The target is a DUF4242 domain-containing protein: MARFLIERHIPGIEKMGPAELKAVARKSNNVLAELGSTIRWEHSFILNGKTFCVYEAPDEELIREHARLSGFPCNSILPVAGLLDPSMGE

The starting binder is a 94-residue minibinder: QSRREAARVLRFVANMPPSMFDVIAEAFIEREGISEDDPNIEEKFADYLLGIYSDAYEAMSDDERRLFLRLLDELGREFRRRMAEIYREYRRRQ

Backbone model:
């Protein structure tokens, strides 16, 4: 099991309110249910015209399959090597 | 830059992925409370899209604005064509 950061180019995503974001999340969740328990969406960061989504999955291919089934853009998939936070310097 | 963002929006709307259309359509129904019987549903859907992209629209040239509004009208017509399917799916998930 590995963690991935997925870049998605979605012009206008930063202008979408709760109803729009709810619909996006429901679409993603329906595809996740189809794919089973080995892929998990943690959360996504919304930027100007794009998202960076954080997923756990056994490999990159399942991330691409989620994108194919959902029809969401999948512009890059980056494996996460680790996390660094301020508490590590305490 | 605002001009570069406007160009990206034009390309995206001109080639809107079906999944993004479906997401926006579901949100339109939920947010606006629009009845299937609304005689102005095409125009209302196009206006909804314009609201999402208003900043990009303001950065467009006059020619780009005309094209953009035509593209939004096409999406409004697509919404009306698929309306029964879209509302059926929306109600199923309530």
């Amino acid at each position: 099991m590995a963690r991935f950061l997925i870049e998605r180019h979605i012009p206008g995503i930063e202008k979408m309110g709760p109803a729009e974001l709810k619909a996006v999340a429901r679409k993603s969740n329906n595809v996740l249910a189809e794919l089973g328990s080995t892929i998990r969406w943690e959360h996504s960061f919304i930027l100007n015209g794009k998202t960076f989504c954080v997923y756990e999955a056994p490999d990159e291919e399942l991330i691409r399959e989620h994108a194919r089934l959902s029809g969401f853009p999948c512009n890059s998939i980056l494996p996460v090597a680790g996390l660094l936070d301020p508490s590590m310097g305490e | 830059q605002s001009r570069r963002e406007a160009a990206r929006v034009l390309r995206f709307v001109a080639n809107m992925p079906p999944s993004m259309f479906d997401v926006i359509a579901e949100a339109f129904i939920e947010r606006e409370g629009i009845s299937e019987d609304d005689p102005n549903i095409e125009e209302k859907f196009a206006d909804y899209l314009l609201g999402i992209y208003s900043d990009a629209y303001e950065a467009m040239s006059d020619d780009e604005r005309r094209l953009f509004l035509r593209l939004l009208d096409e999406l409004g017509r697509e919404f009306r064509r698929r309306m029964a399917e879209i509302y059926r799916e929306y109600r199923r998930r309530q």

The site centers on a target helix running through A19 to K27, which offers small hydrophobic side chains between charged ones. Beside it lie the target's I10–G17 stretch and G71–P73 loop. The binder lays its second helix against the target helix, while its first and third reach toward target P11. Structures and effects here are all computed: prediction, not experiment, decides each outcome. Each variant is built on and compared with the incumbent, the best design so far.

S19Y/Y53V gives a large predicted loss. Binder S19 hydrogen-bonds to the backbone of target S70 and G71, while binder Y53 bonds to the backbone of target P11 and covers P11 and G12. Valine lacks that reach and hydroxyl, a plausible cause, though the variant has no reliable placement to inspect.

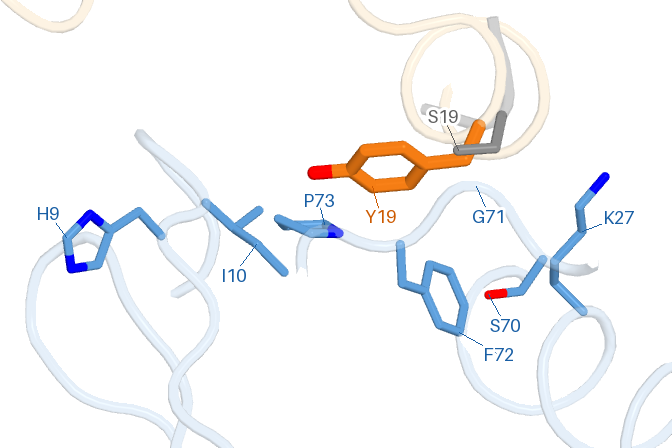
S19Y beside target K27 and S70–P73, with the old side chain gray, the new one orange and target residues blue. Throughout, dashed lines are the polar contacts of just the one model drawn; the text follows the consensus of the predictions, so the two can differ.

With E5H/F12L, predicted binding is much weaker, and the binder's position becomes uncertain. Histidine removes a negative charge near target E14, which should be harmless, so suspicion falls on shrinking the F12 ring that rests on target P11.

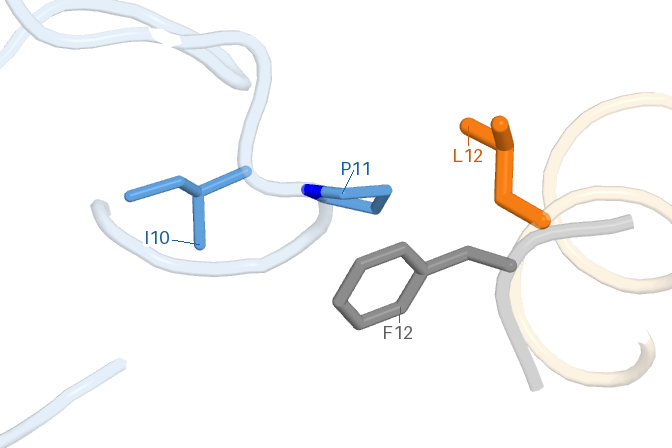
F12L with target I10 and P11.

E30W/Y53I is predicted to destabilize the complex severely, leaving no trustworthy arrangement. Tryptophan cannot replace binder E30's salt bridge to target K22, and isoleucine cannot supply Y53's hydrogen bond. Either could be responsible.

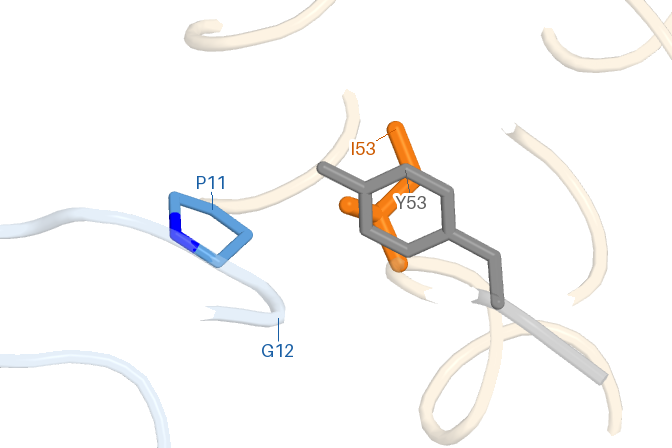
Y53I with target P11 and G12.

S19G/Y48R brings a large predicted gain and becomes the incumbent. Binder G19 makes a backbone-to-backbone hydrogen bond with target G71, and R48 turns the tyrosine's hydrogen bond with target E20 into a salt bridge. Binder F12, P17 and M20 also pick up target I10, P73 and M16, respectively. Closer seating and better charge pairing may both contribute.

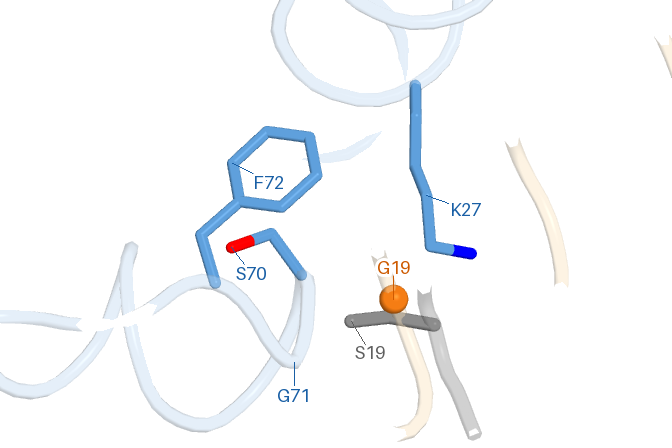
S19G with target K27, S70, G71 and F72.

For E5F/A27Y, predicted affinity is far lower. The new F5 finds no lasting partner. Binder A27 sits against target A19 and E20, whereas tyrosine keeps only E20, and binder I24 loses target M16. The ring probably holds the helices apart.

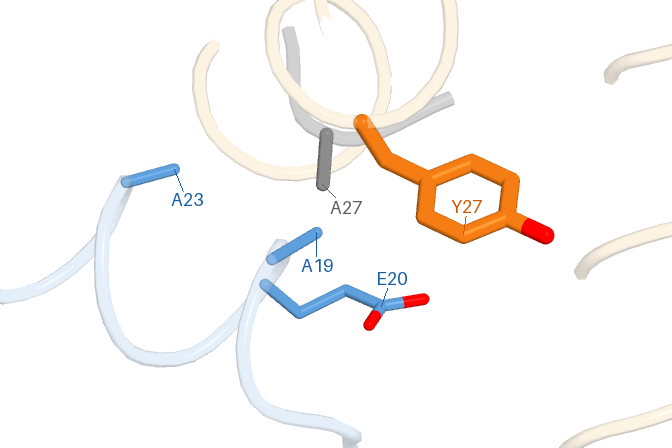
A27Y with target A19, E20 and A23.

The predicted effect of M20G/E26L is strongly negative, and the model cannot place the binder with confidence. Glycine removes the methionine nestled among target I10, M16 and F72, while leucine forfeits binder E26's salt bridge to target R26.

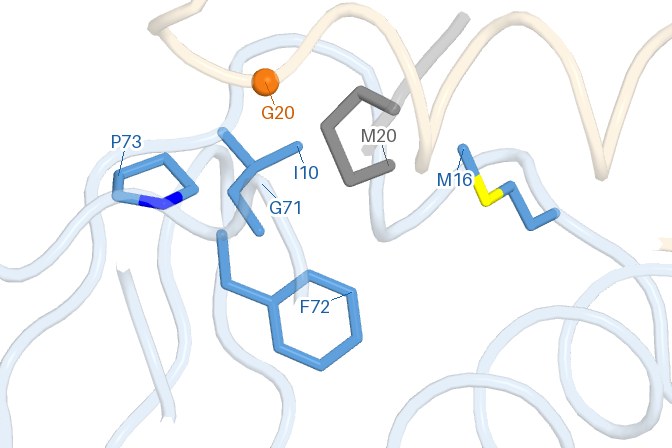
M20G with target I10, M16 and G71–P73.

E30R/R48M produces a predicted loss. Binder position 30 trades its salt bridge with target K22 for a positive charge near target R26, and M48 no longer engages target E20. Both substitutions undo complementary charge pairs, which likely explains the result.

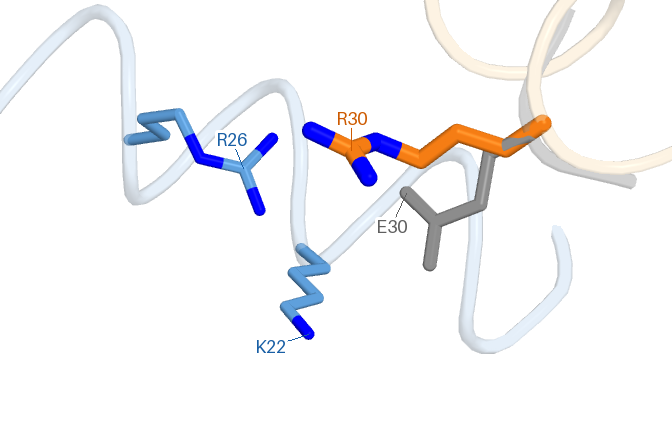
E30R with target K22 and R26.

E5L/R31L makes predicted binding much weaker, with no dependable binding mode. Binder E5 lies near the like-charged target E14, and R31 only grazes target A19 and E20 in this incumbent, so the contacts do not explain so large a drop.

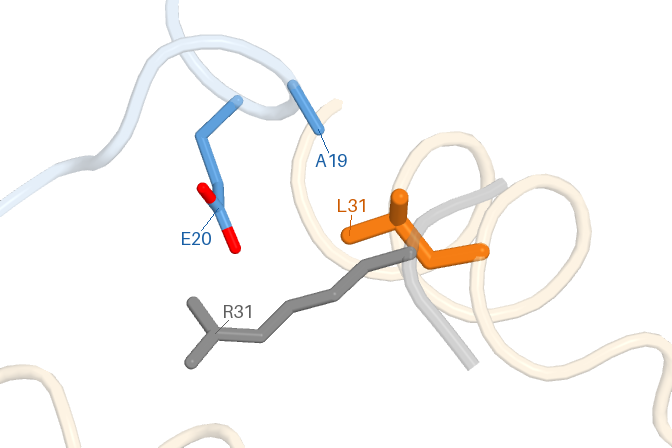
R31L with target A19 and E20.

Predicted affinity falls with P17A/E26D. Alanine still touches target P73, but the shorter D26 loses the salt bridge to target R26 and most of its contact with target A23. That lost reach, or a looser binder loop without proline, could account for it.

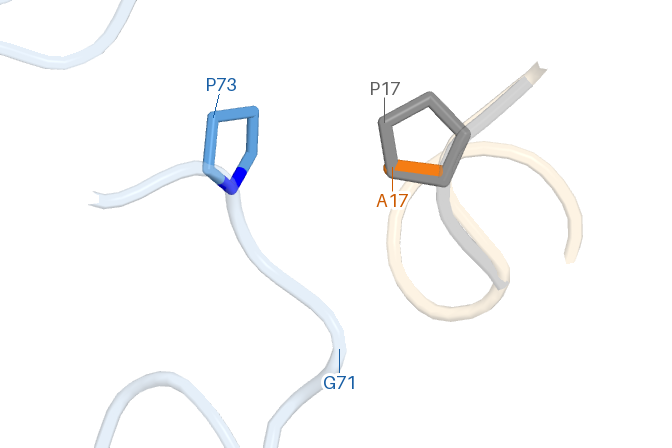
P17A with target G71 and P73.

G19Y/E26D leaves predicted binding about the same, and the incumbent stays. Tyrosine exchanges the backbone hydrogen bond for packing on target I10, K27, F72 and P73, while binder F12 and M20 lose target I10 and binder P17 loses P73. The trade appears even. Here D26 does reach target R26, so aspartate need not break that bridge.

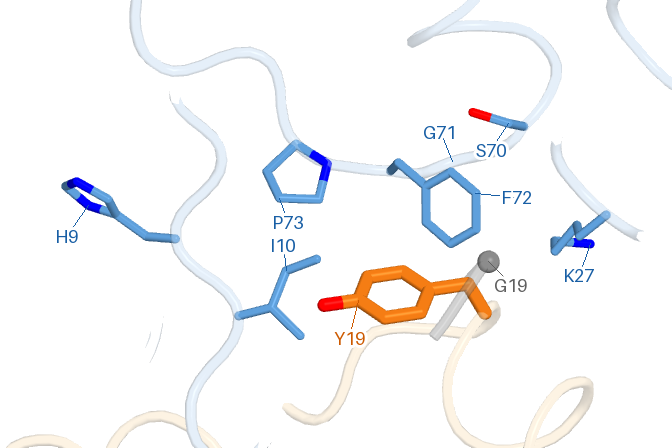
G19Y with target H9, I10, K27 and S70–P73.

F21L/I24F is predicted to stabilize the complex and is carried forward. Binder position 21 makes no persistent target contact with either side chain, but F24 spans target M16 and E20, where isoleucine reached only M16. Binder D22 also settles against target K27, and binder E30 against target A19 and K22. The broader ring is the likelier contributor, although it is not tested alone.

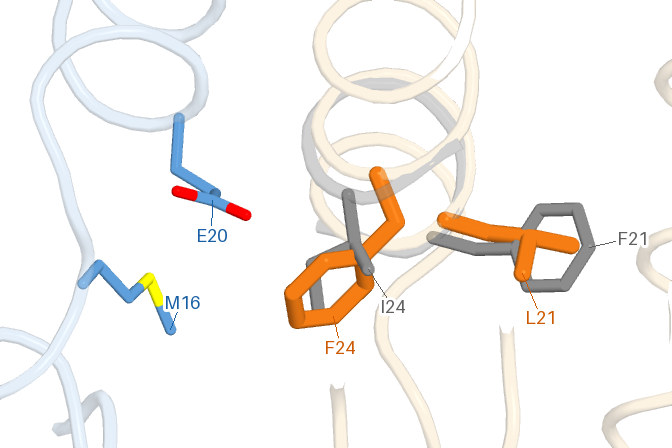
I24F and F21L with target M16 and E20.

R8A/D47R has essentially no predicted effect and is not kept. Binder position 8 only brushes target P11 before and after, and position 47 stays clear of the interface with either charge.

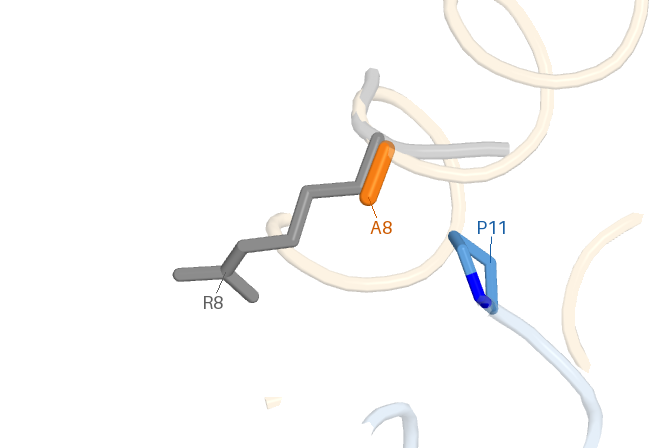
R8A with target P11.

M20E/D22A incurs a large predicted loss, and no convincing complex emerges. Glutamate brings a charge to the binder position that faces hydrophobic target I10, M16 and F72, a poor match. Alanine also removes binder D22's salt bridge to target K27, so the blame may be shared.

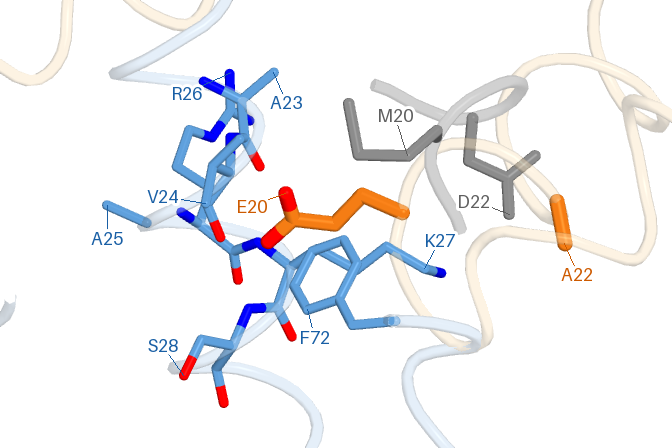
M20E and D22A laid onto the incumbent's pose, with target A23–S28 and F72.

With R8A/L49M, predicted affinity is effectively unchanged, so the incumbent stands. Binder A8 again skims target P11, and neither leucine nor methionine at binder position 49 holds a target contact.

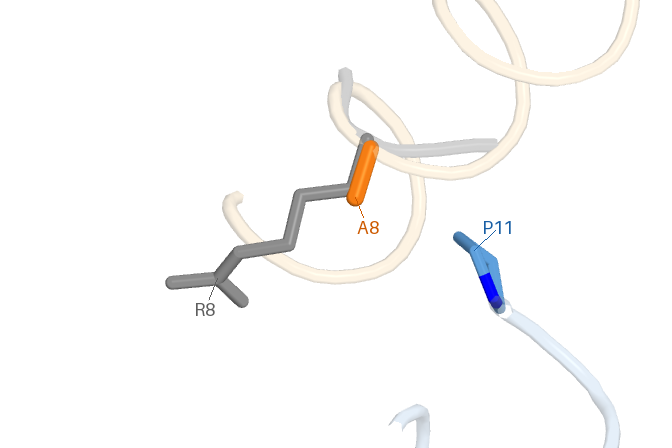
R8A beside target P11.

F24Y/A27L is predicted to destabilize the complex substantially. Binder Y24 lets go of target E20 and scarcely meets M16. Binder L27 adds target A23 to its neighbors, but binder M20 loses target M16, V23 loses target E20, and E30 loses target A19 while gaining a salt bridge to target R26. Extra bulk at either position may lever the helix out of its seat.

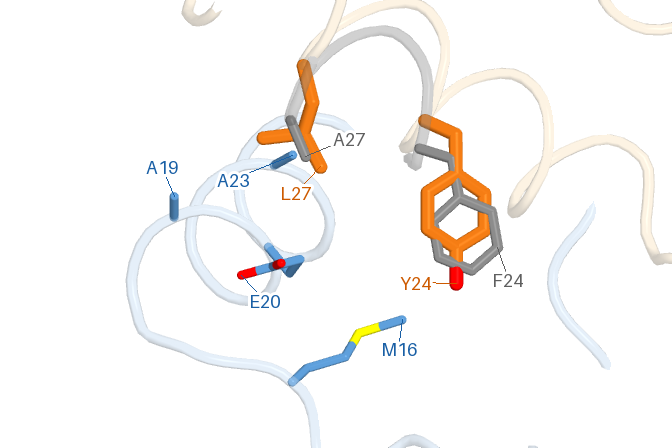
A27L and F24Y with target M16, A19, E20 and A23.

Predicted binding is far weaker for V9E/F24I. Binder E9 packs on target P11 but brings its charge near target E14, and the restored I24 makes no stable target contact. Repulsion and the missing ring probably both count.

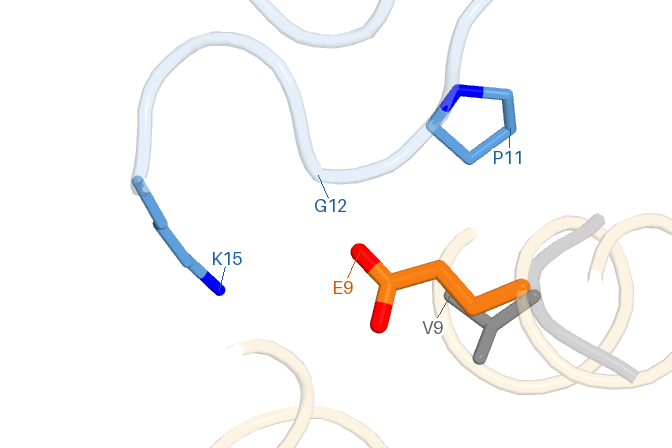
V9E with target P11, G12 and K15.

The predicted effect of F12W/Y53F is negative. Binder W12 keeps target I10 and P11 and adds P73, while F53 still covers target P11 and G12 but loses the hydrogen bond to P11's backbone. Every substitution tried at 53 removes this hydroxyl and accompanies a loss, which suggests it matters, though tryptophan may carry its own cost.

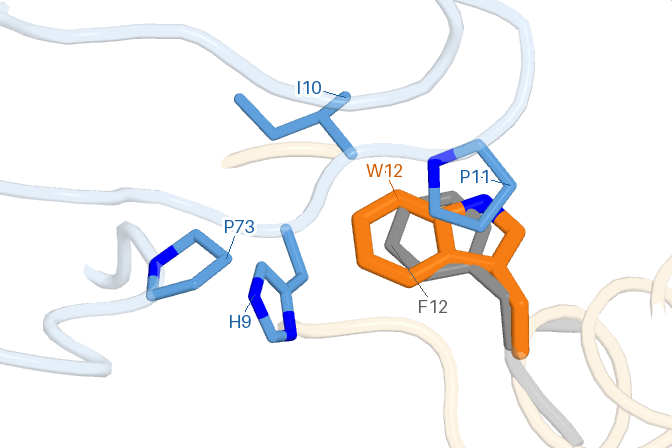
F12W with target H9, I10, P11 and P73.

D22Y/A27L sharply lowers predicted affinity and leaves the binder's placement unresolved. Tyrosine gives up the salt bridge to target K27, and leucine again enlarges the binder residue facing target A19 and E20, consistent with crowding there.

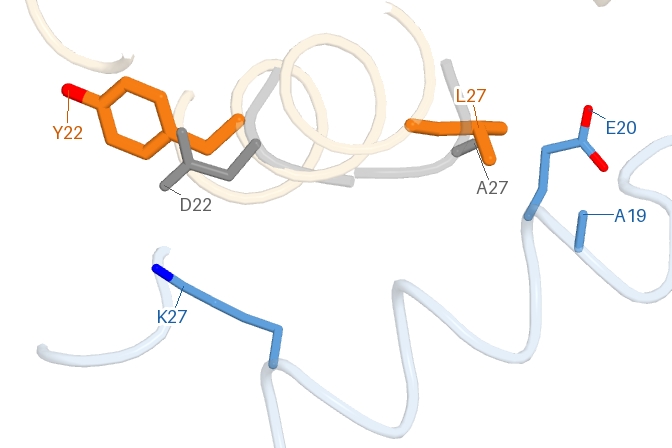
A27L and D22Y with target A19, E20 and K27.

G19H/R48Y yields a large predicted loss. Binder H19 hydrogen-bonds to the backbone of target S70 and packs on S70 and G71, while Y48 returns from a salt bridge to a hydrogen bond with target E20. Binder F12 and M20 lose target I10, and binder P17 loses P73. Those same contacts vanished without net penalty in G19Y/E26D, which points tentatively to the missing arginine, although histidine also lacks tyrosine's compensating packing.

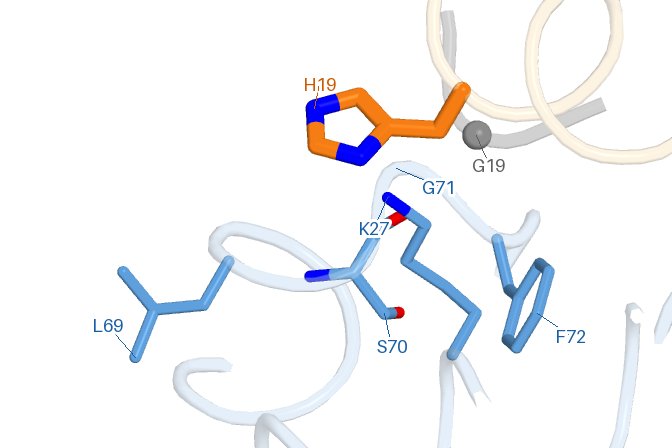
G19H with target K27 and L69–F72.

The best design overall is S19G/F21L/I24F/Y48R, with a confidently modelled interface and much stronger predicted binding than the start: QSRREAARVLRFVANMPPGMLDVFAEAFIEREGISEDDPNIEEKFADRLLGIYSDAYEAMSDDERRLFLRLLDELGREFRRRMAEIYREYRRRQ

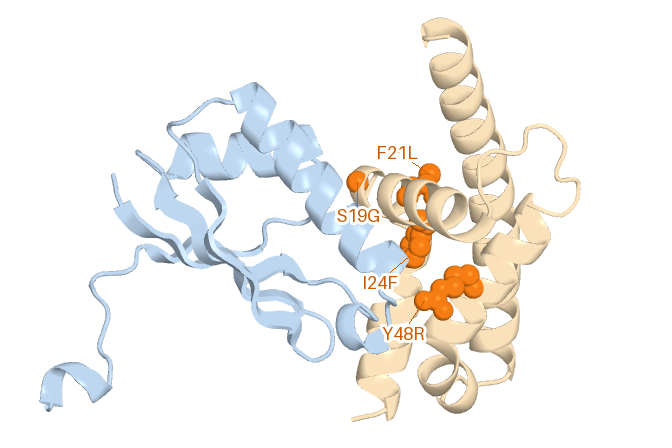
The final complex, target pale blue and binder pale orange, with side chains that differ from the start as orange spheres.

Because substitutions come in pairs, the preferences of individual positions remain inferences. The predictions favor a hydrophobic center on the binder's second helix: M20 against target I10, M16 and F72, V23 against target A23 and V24, and phenylalanine at 24 across target M16 and E20. Binder position 27 appears to need a small side chain, since both tyrosine and leucine accompany large losses. Glycine at 19 allows backbone pairing with target G71, though tyrosine can offer a comparable alternative. Around target P11, the predictions favor binder F12 and Y53, with the tyrosine's hydroxyl intact.

Around that center, they favor complementary charges: binder R48 and R31 toward target E20, D22 toward target K27, E30 toward target K22, and D55 toward target K15. Binder positions 8, 47 and 49 look tolerant. The changes to avoid are stripping or charging position 20, enlarging 27, removing the hydroxyl at 53, and breaking those salt bridges or adding like charges near target E14 and R26.